# Substitutions in a minibinder against a PadR family regulator

The target was a bacterial transcriptional regulator of the PadR family: MDRDLPVERFLPLRPVEFDVLLSLAAGERHGYGIIQDAEARGLHAAPDVGTLYRALRRMQDQGLIDEAAQRRAPDAGDERRHYYRATALGLRVARAEAARMAGLARAAMVGGLLEAGAL

The starting binder had 63 residues: METPEERARRLAKARDLLAFLEERLPDLSPESRRKVEALKRAVERGTPTPEQVRDANKIFKSL

Predicted starting complex, target first:
Amino acid sequence: MDRDLPVERFLPLRPVEFDVLLSLAAGERHGYGIIQDAEARGLHAAPDVGTLYRALRRMQDQGLIDEAAQRRAPDAGDERRHYYRATALGLRVARAEAARMAGLARAAMVGGLLEAGAL
Amino acid sequence: METPEERARRLAKARDLLAFLEERLPDLSPESRRKVEALKRAVERGTPTPEQVRDANKIFKSL
């Protein structure tokens, strides 16, 4: 009988951690692909390589993401490209963080910081 | 002329790239491995060049 970790212990996520899980919820990405996704969303500054690297290591240690099978990218010469994927736990944590942020946004609306209909 | 602040930022970027790339040495081409080793020596001396950081960043983007 396996125990599931309670998702609340991972919350709140740092912005880079949510960026990672958002990207990986849409599919496997290599490290730079996560940066490109964050840039395309344009909601905040995309993570630099150091911030991303430290987040990826921590999130792997926590079991929120895995490395997927390595693939040779035809356009990368002899380099082998590393893809990441979200684990089932990682996706549960991402959903809980999204719910937490939605709750905060609703509270801000009640408090007059957001207009009705902004959500 | 490059300022001390600009040099410090380049060194910090070089250290971050090096940390990522060293974990992936077996996945790099021989040419890329040589560039990473040269970057490592430059970082140890505190003297990474802009070209070395650009090359390392390109390798990062390919992995």
């Amino acid at each position: 009988m396996d125990r599931d970790l309670p998702v609340e212990r991972f919350l709140p996520l740092r912005p880079v951690e949510f960026d990672v899980l958002l990207s990986l919820a849409a599919g496997e990405r290599h490290g730079y692909g996560i940066i490109q996704d964050a840039e395309a969303r344009g909601l905040h500054a995309a993570p630099d390589v150091g911030t991303l690297y430290r987040a990826l290591r921590r999130m792997q240690d926590q079991g929120l993401i895995d490395e997927a099978a390595q693939r040779r990218a035809p356009d990368a010469g002899d380099e082998r490209r590393h893809y990441y994927r979200a684990t089932a736990l990682g996706l549960r944590v991402a959903r809980a963080e999204a719910a937490r942020m939605a709750g905060l946004a609703r509270a801000a609306m009640v408090g007059g910081l957001l207009e009705a209909g902004a959500l | 002329m490059e300022t001390p602040e600009e040099r410090a930022r380049r060194l910090a970027k070089a250290r971050d790239l090096l940390a990522f790339l060293e974990e992936r040495l077996p996945d790099l081409s021989p040419e890329s491995r040589r560039k990473v080793e040269a970057l490592k020596r430059a970082v140890e001396r505190g003297t990474p060049t802009p070209e070395q950081v650009r090359d390392a960043n390109k390798i990062f983007k390919s992995l």

The target site combined a helical surface, including Tyr32, Ile35, Val49 and Tyr53, with strands and loops carrying Glu79, Arg80, Arg81, His82 and Tyr84. All structures and binding outcomes were computed from modeled interfaces, not measured. Each design was built on, and compared with, the best so far, called the template.

## Arginine 24 to glutamate

Against the template, arginine 24 to glutamate was predicted to make a poorer binder. In the binder's first helix, Arg24 had packed against target His82 and hydrogen-bonded to Tyr84. The shorter glutamate only hydrogen-bonded to His82, and binder Asp16 lost its salt bridge to target Arg54. Losing Tyr84 may have unsettled the helix.

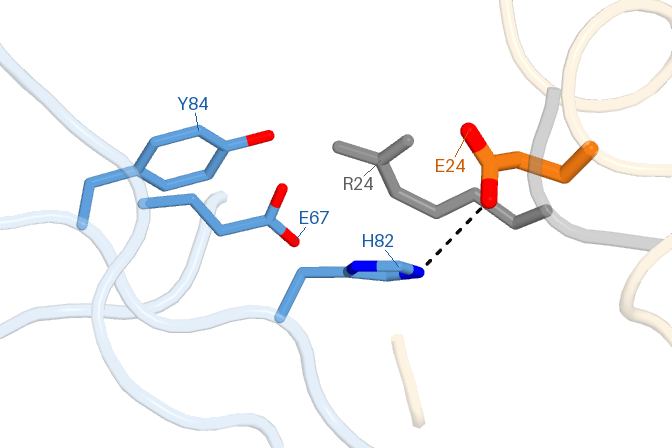
Arginine 24 to glutamate near target His82 and Tyr84, with the old side chain gray, the new one orange and target residues blue. Here and below, any dashes link polar atoms that lie close in one sampled model; a bond that most other predictions lack is treated as absent in the text.

## Arginine 24 to glutamate and leucine 28 to glutamine

With arginine 24 to glutamate and leucine 28 to glutamine, predicted binding fell sharply. Leu28, in a binder loop, had rested against target Glu79. The model could not place this binder reliably, so the new contacts were unknown.

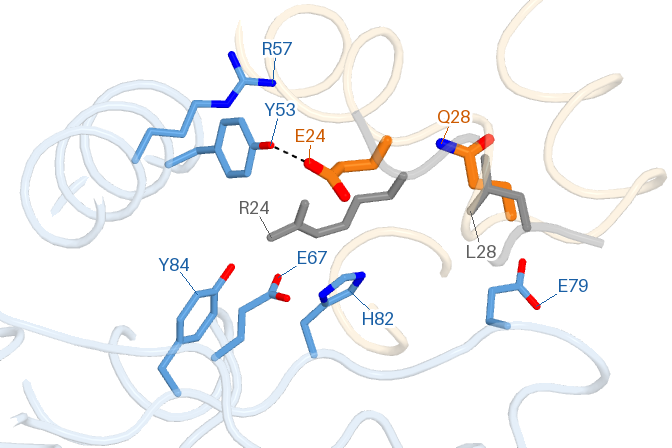
Arginine 24 to glutamate and leucine 28 to glutamine near target Glu79, His82 and Tyr84.

## Lysine 61 to glutamate

Lysine 61 to glutamate was expected to leave the binder holding far less tightly, and no dependable arrangement emerged. In the third helix, Lys61 had lain against target Tyr32 and made a backbone hydrogen bond to His30. A long, positive side chain may have suited the aromatic ring better than a carboxylate.

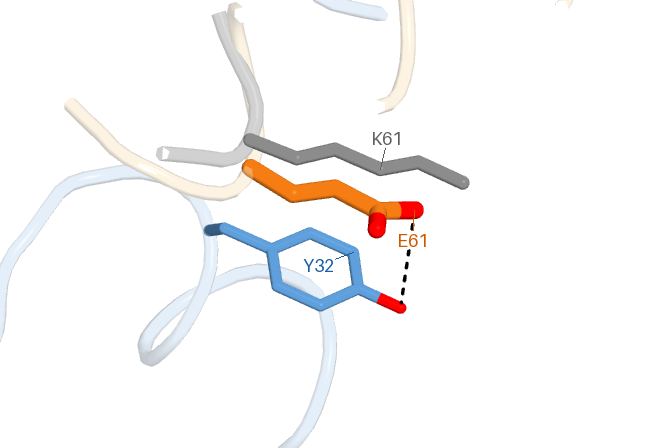
Lysine 61 to glutamate beside target Tyr32.

## Leucine 63 to glutamine

The modeled complex suggested that leucine 63 to glutamine left binding about the same. The binder's terminal leucine had packed against target Glu79 and paired its backbone with that of His82. Glutamine instead hydrogen-bonded to Glu79, apparently an even trade. The template was retained.

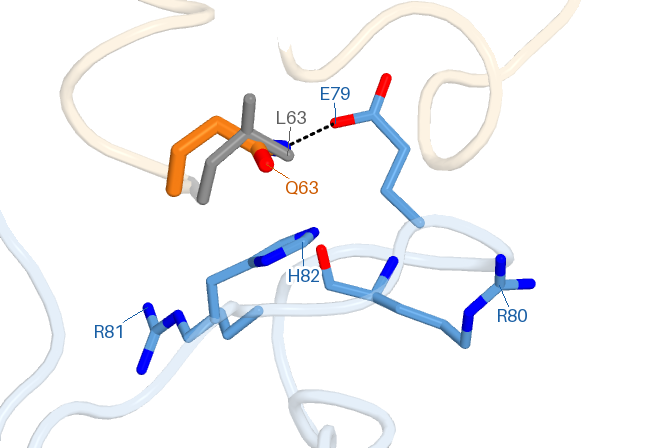
Leucine 63 to glutamine near target Glu79 and His82.

## Leucine 28 to glutamate and phenylalanine 60 to methionine

For leucine 28 to glutamate with phenylalanine 60 to methionine, the predicted change was a large decrease in binding, with the binder's placement uncertain. Phe60, in the third helix, had nestled against target Tyr32, Ile35 and Val49. Losing its ring or introducing an acid near target Glu79 could each have contributed.

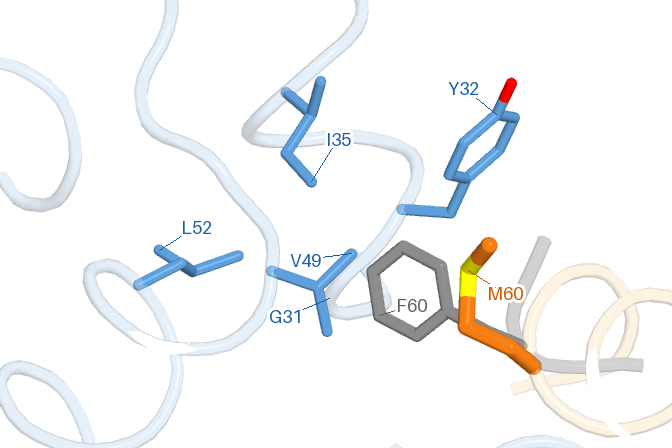
Phenylalanine 60 to methionine among target Tyr32, Ile35 and Val49.

## Leucine 17 to isoleucine and leucine 63 to aspartate

Leucine 17 to isoleucine with leucine 63 to aspartate was predicted to make a much poorer binder, lacking a credible docked position. Leu17, in the first helix, had touched target Val49. Isoleucine's branching may have disturbed that fit, or target Glu79 may have repelled the aspartate; the effects were inseparable.

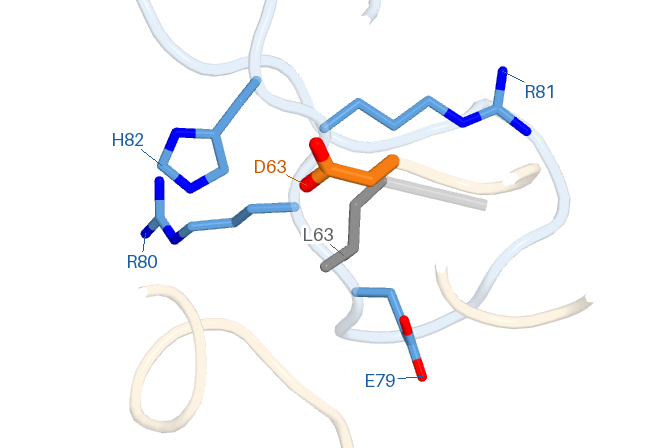
Leucine 63 to aspartate near target Glu79 and His82.

## Leucine 63 to glutamate

With leucine 63 to glutamate, predicted binding went down. Glutamate packed against target His82 and hydrogen-bonded to its backbone, but gave up leucine's contact with Glu79. Because the similarly sized, neutral glutamine had been tolerated, negative charge near Glu79 was the likely cost.

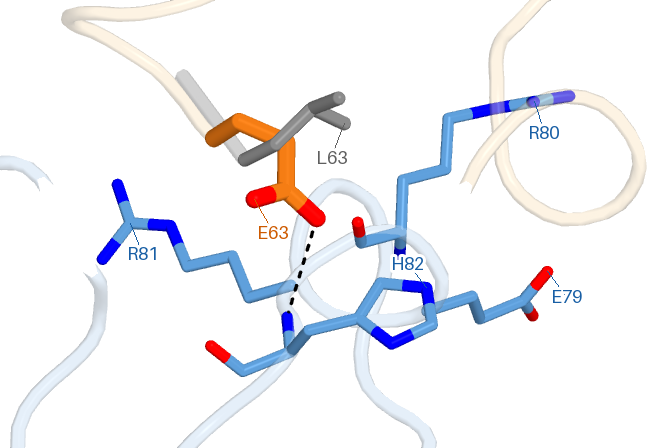
Leucine 63 to glutamate near target Glu79 and His82.

## Serine 62 to alanine

Serine 62 to alanine was expected to leave the binder holding more tightly. At the end of the third helix, alanine kept serine's backbone hydrogen bond to target Arg81 and added packing against Ala76, while binder Ser29 reached target Asp78. A methyl group probably suited the nonpolar Ala76 better than a hydroxyl. This design became the template.

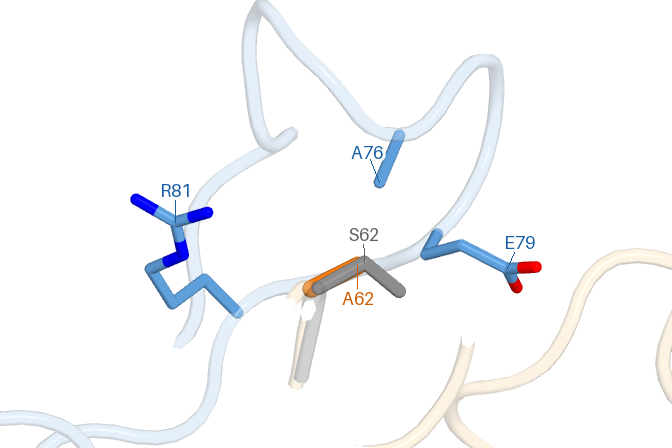
Serine 62 to alanine near target Ala76, Glu79 and Arg81.

## Leucine 63 to valine

The modeled complex suggested that leucine 63 to valine tightened binding. In the new template, Leu63 only grazed the target around His30 and Glu79 through His82, whereas valine settled against Glu79. A compact, uncharged side chain seemed to fit more readily. Val63 was carried forward with Ala62.

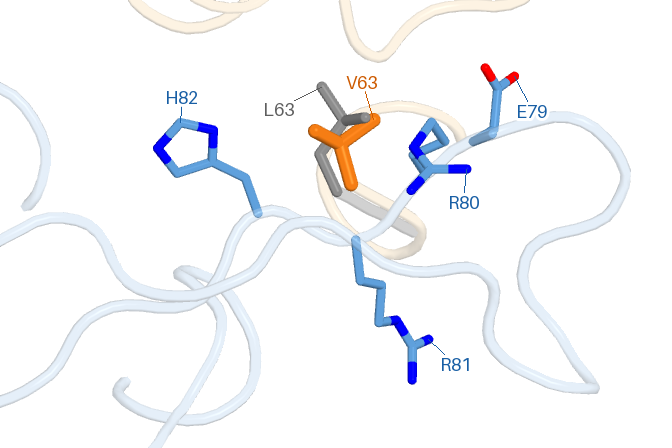
Leucine 63 to valine near target Glu79 and His82.

## Phenylalanine 20 to tyrosine and arginine 24 to histidine

For phenylalanine 20 to tyrosine with arginine 24 to histidine, the predicted change was an increase in binding. Both first-helix residues preserved their predecessors' contacts: Tyr20 packed against target Val49 and Tyr53, and His24 against His82 while hydrogen-bonding to Tyr84. The backbone hydrogen bond to target His30 passed from binder Lys61 to Val63, and binder Glu23 lost its hydrogen bond to target Tyr53. These shifts did not explain the gain, and neither substitution could be credited alone. Both entered the template.

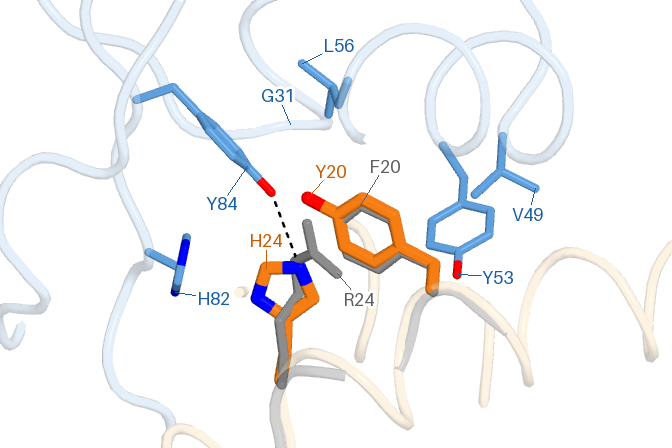
Phenylalanine 20 to tyrosine and arginine 24 to histidine near target Val49, Tyr53, His82 and Tyr84.

## Glutamate 31 to lysine and asparagine 57 to methionine

Glutamate 31 to lysine with asparagine 57 to methionine was predicted to leave binding essentially unchanged. Neither original residue, in the second and third helices respectively, had steadily touched the target, nor did Lys31. Met57 reached target Val49, but binder Lys13 lost contact there, perhaps offsetting the benefit. Neither substitution was kept.

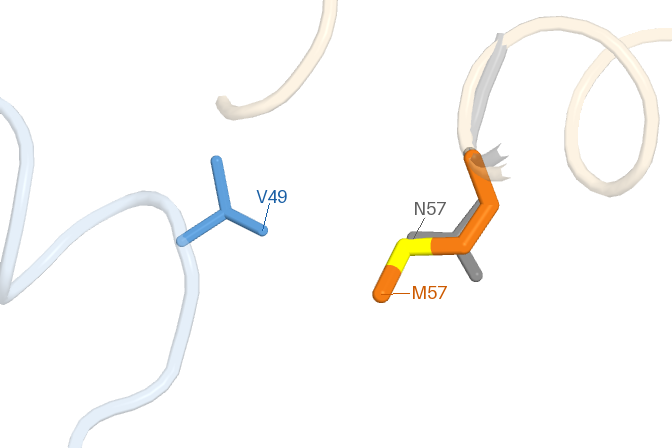
Asparagine 57 to methionine beside target Val49.

## Tyrosine 20 to leucine and phenylalanine 60 to valine

With tyrosine 20 to leucine and phenylalanine 60 to valine, predicted binding dropped steeply, and the complex could not be modeled with confidence. The two binder rings had together covered target Gly31, Tyr32, Ile35, Val49 and Tyr53. Smaller aliphatic side chains probably left this surface underfilled, although their individual effects were unknown.

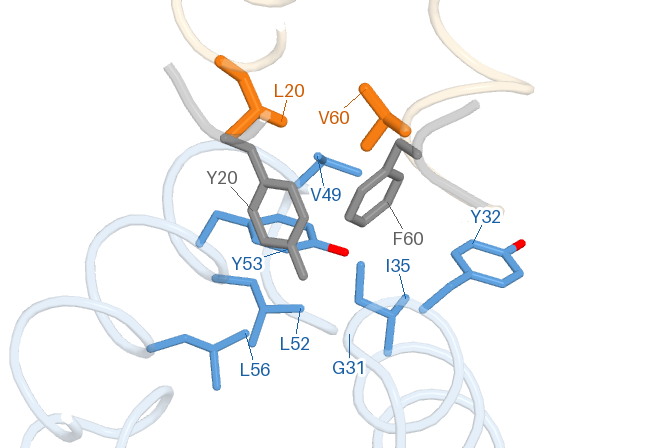
Tyrosine 20 to leucine and phenylalanine 60 to valine near target Tyr32, Ile35, Val49 and Tyr53.

## Serine 32 to tyrosine and lysine 61 to aspartate

Serine 32 to tyrosine with lysine 61 to aspartate was expected to leave the binder holding far less tightly, and its position was unresolved. Binder Ser32, in the second helix, had hydrogen-bonded to target Glu79, and Lys61 had leaned on target Tyr32. The result echoed the earlier acid at position 61, though the bulky new tyrosine may also have interfered.

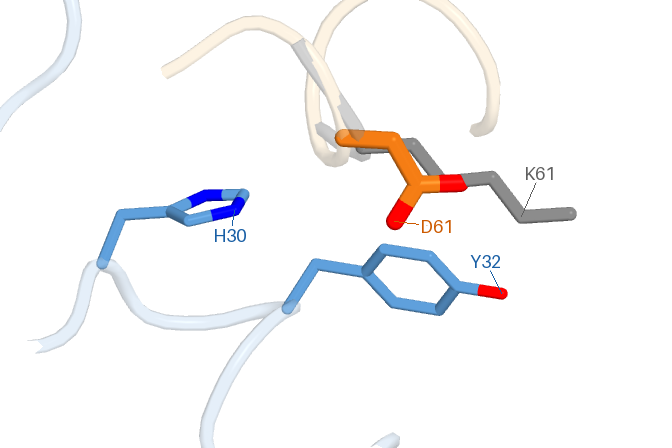
Lysine 61 to aspartate, overlaid on the template's pose, near target His30 and Tyr32.

## Threonine 3 to serine

The modeled complex suggested that threonine 3 to serine made little difference to binding. Neither residue, in the binder's opening loop, made lasting contact with the target. The template stood.

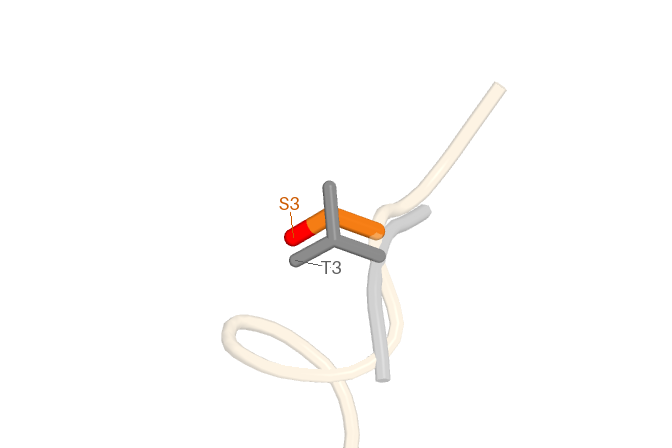
Threonine 3 to serine, with no target residue close enough to be drawn.

## Phenylalanine 60 to leucine

For phenylalanine 60 to leucine, the predicted change was a large decrease in binding. Leucine kept the contact with target Val49 but lost Gly31, Tyr32 and Ile35, and binder Asp16 shifted away from target Arg54. This single substitution indicated that hydrophobicity alone was insufficient; the broad ring was probably needed to span the patch.

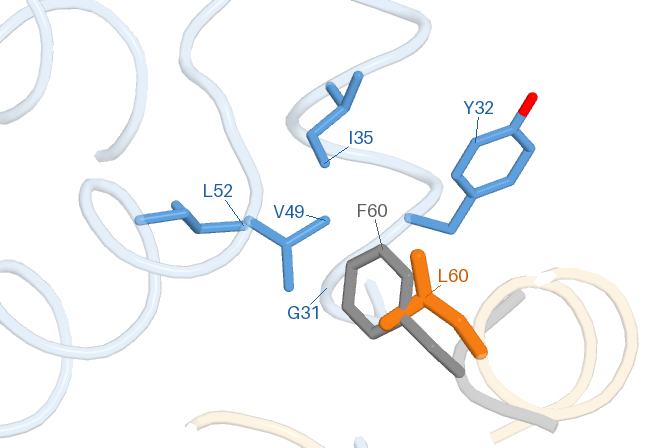
Phenylalanine 60 to leucine among target Gly31, Tyr32, Ile35 and Val49.

## Aspartate 16 to glycine

Aspartate 16 to glycine was predicted to leave binding about the same. In the first helix, Asp16 had packed against target Gly50 and formed a salt bridge with Arg54, but also sat near the like-charged Asp48. Glycine merely brushed Val49 and Gly50, so lost attraction and relieved repulsion may have canceled. It was not adopted.

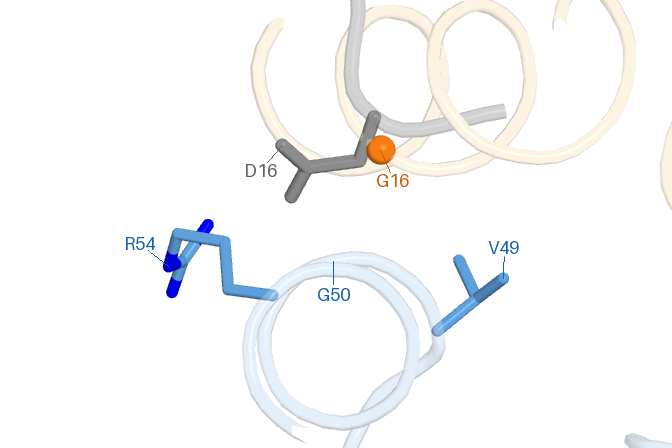
Aspartate 16 to glycine near target Val49, Gly50 and Arg54.

## The final design

The best design carried Tyr20, His24, Ala62 and Val63. It had a confidently modeled interface and was predicted to bind far better than the starting binder.

Final sequence: METPEERARRLAKARDLLAYLEEHLPDLSPESRRKVEALKRAVERGTPTPEQVRDANKIFKAV

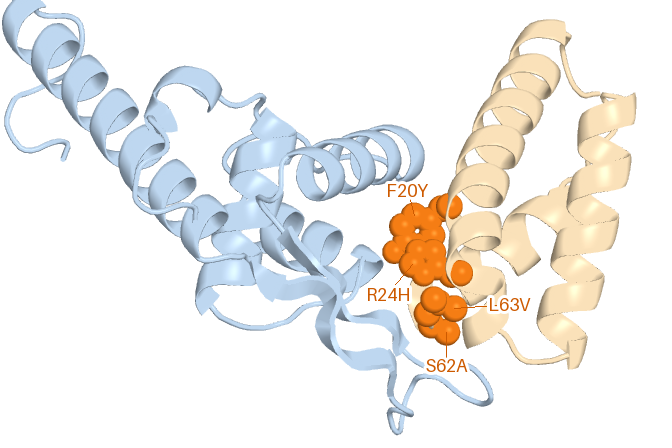
The final complex, with the target pale blue, the binder pale orange and the substituted side chains as orange spheres.

## What the target wants from a binder

On the helical surface, the predictions favored phenylalanine at binder position 60, spanning target Gly31, Tyr32, Ile35 and Val49. Beside it, they favored lysine at 61 against Tyr32, and were consistent with an aromatic ring at 20 against Val49 and Tyr53.

Along the strands and loops, they favored histidine or arginine at binder position 24, reaching target His82 and Tyr84, and small nonpolar residues at the binder's end: alanine at 62 against Ala76 and valine at 63 against Glu79. Binder Asp27, bonded to target Arg80 and His82, also contributed contacts but was never varied.

The predictions disfavored acids at binder positions 24, 61 and 63, and replacing the ring at 60 with an aliphatic side chain. Position 3 and the salt bridge at 16 appeared to matter little.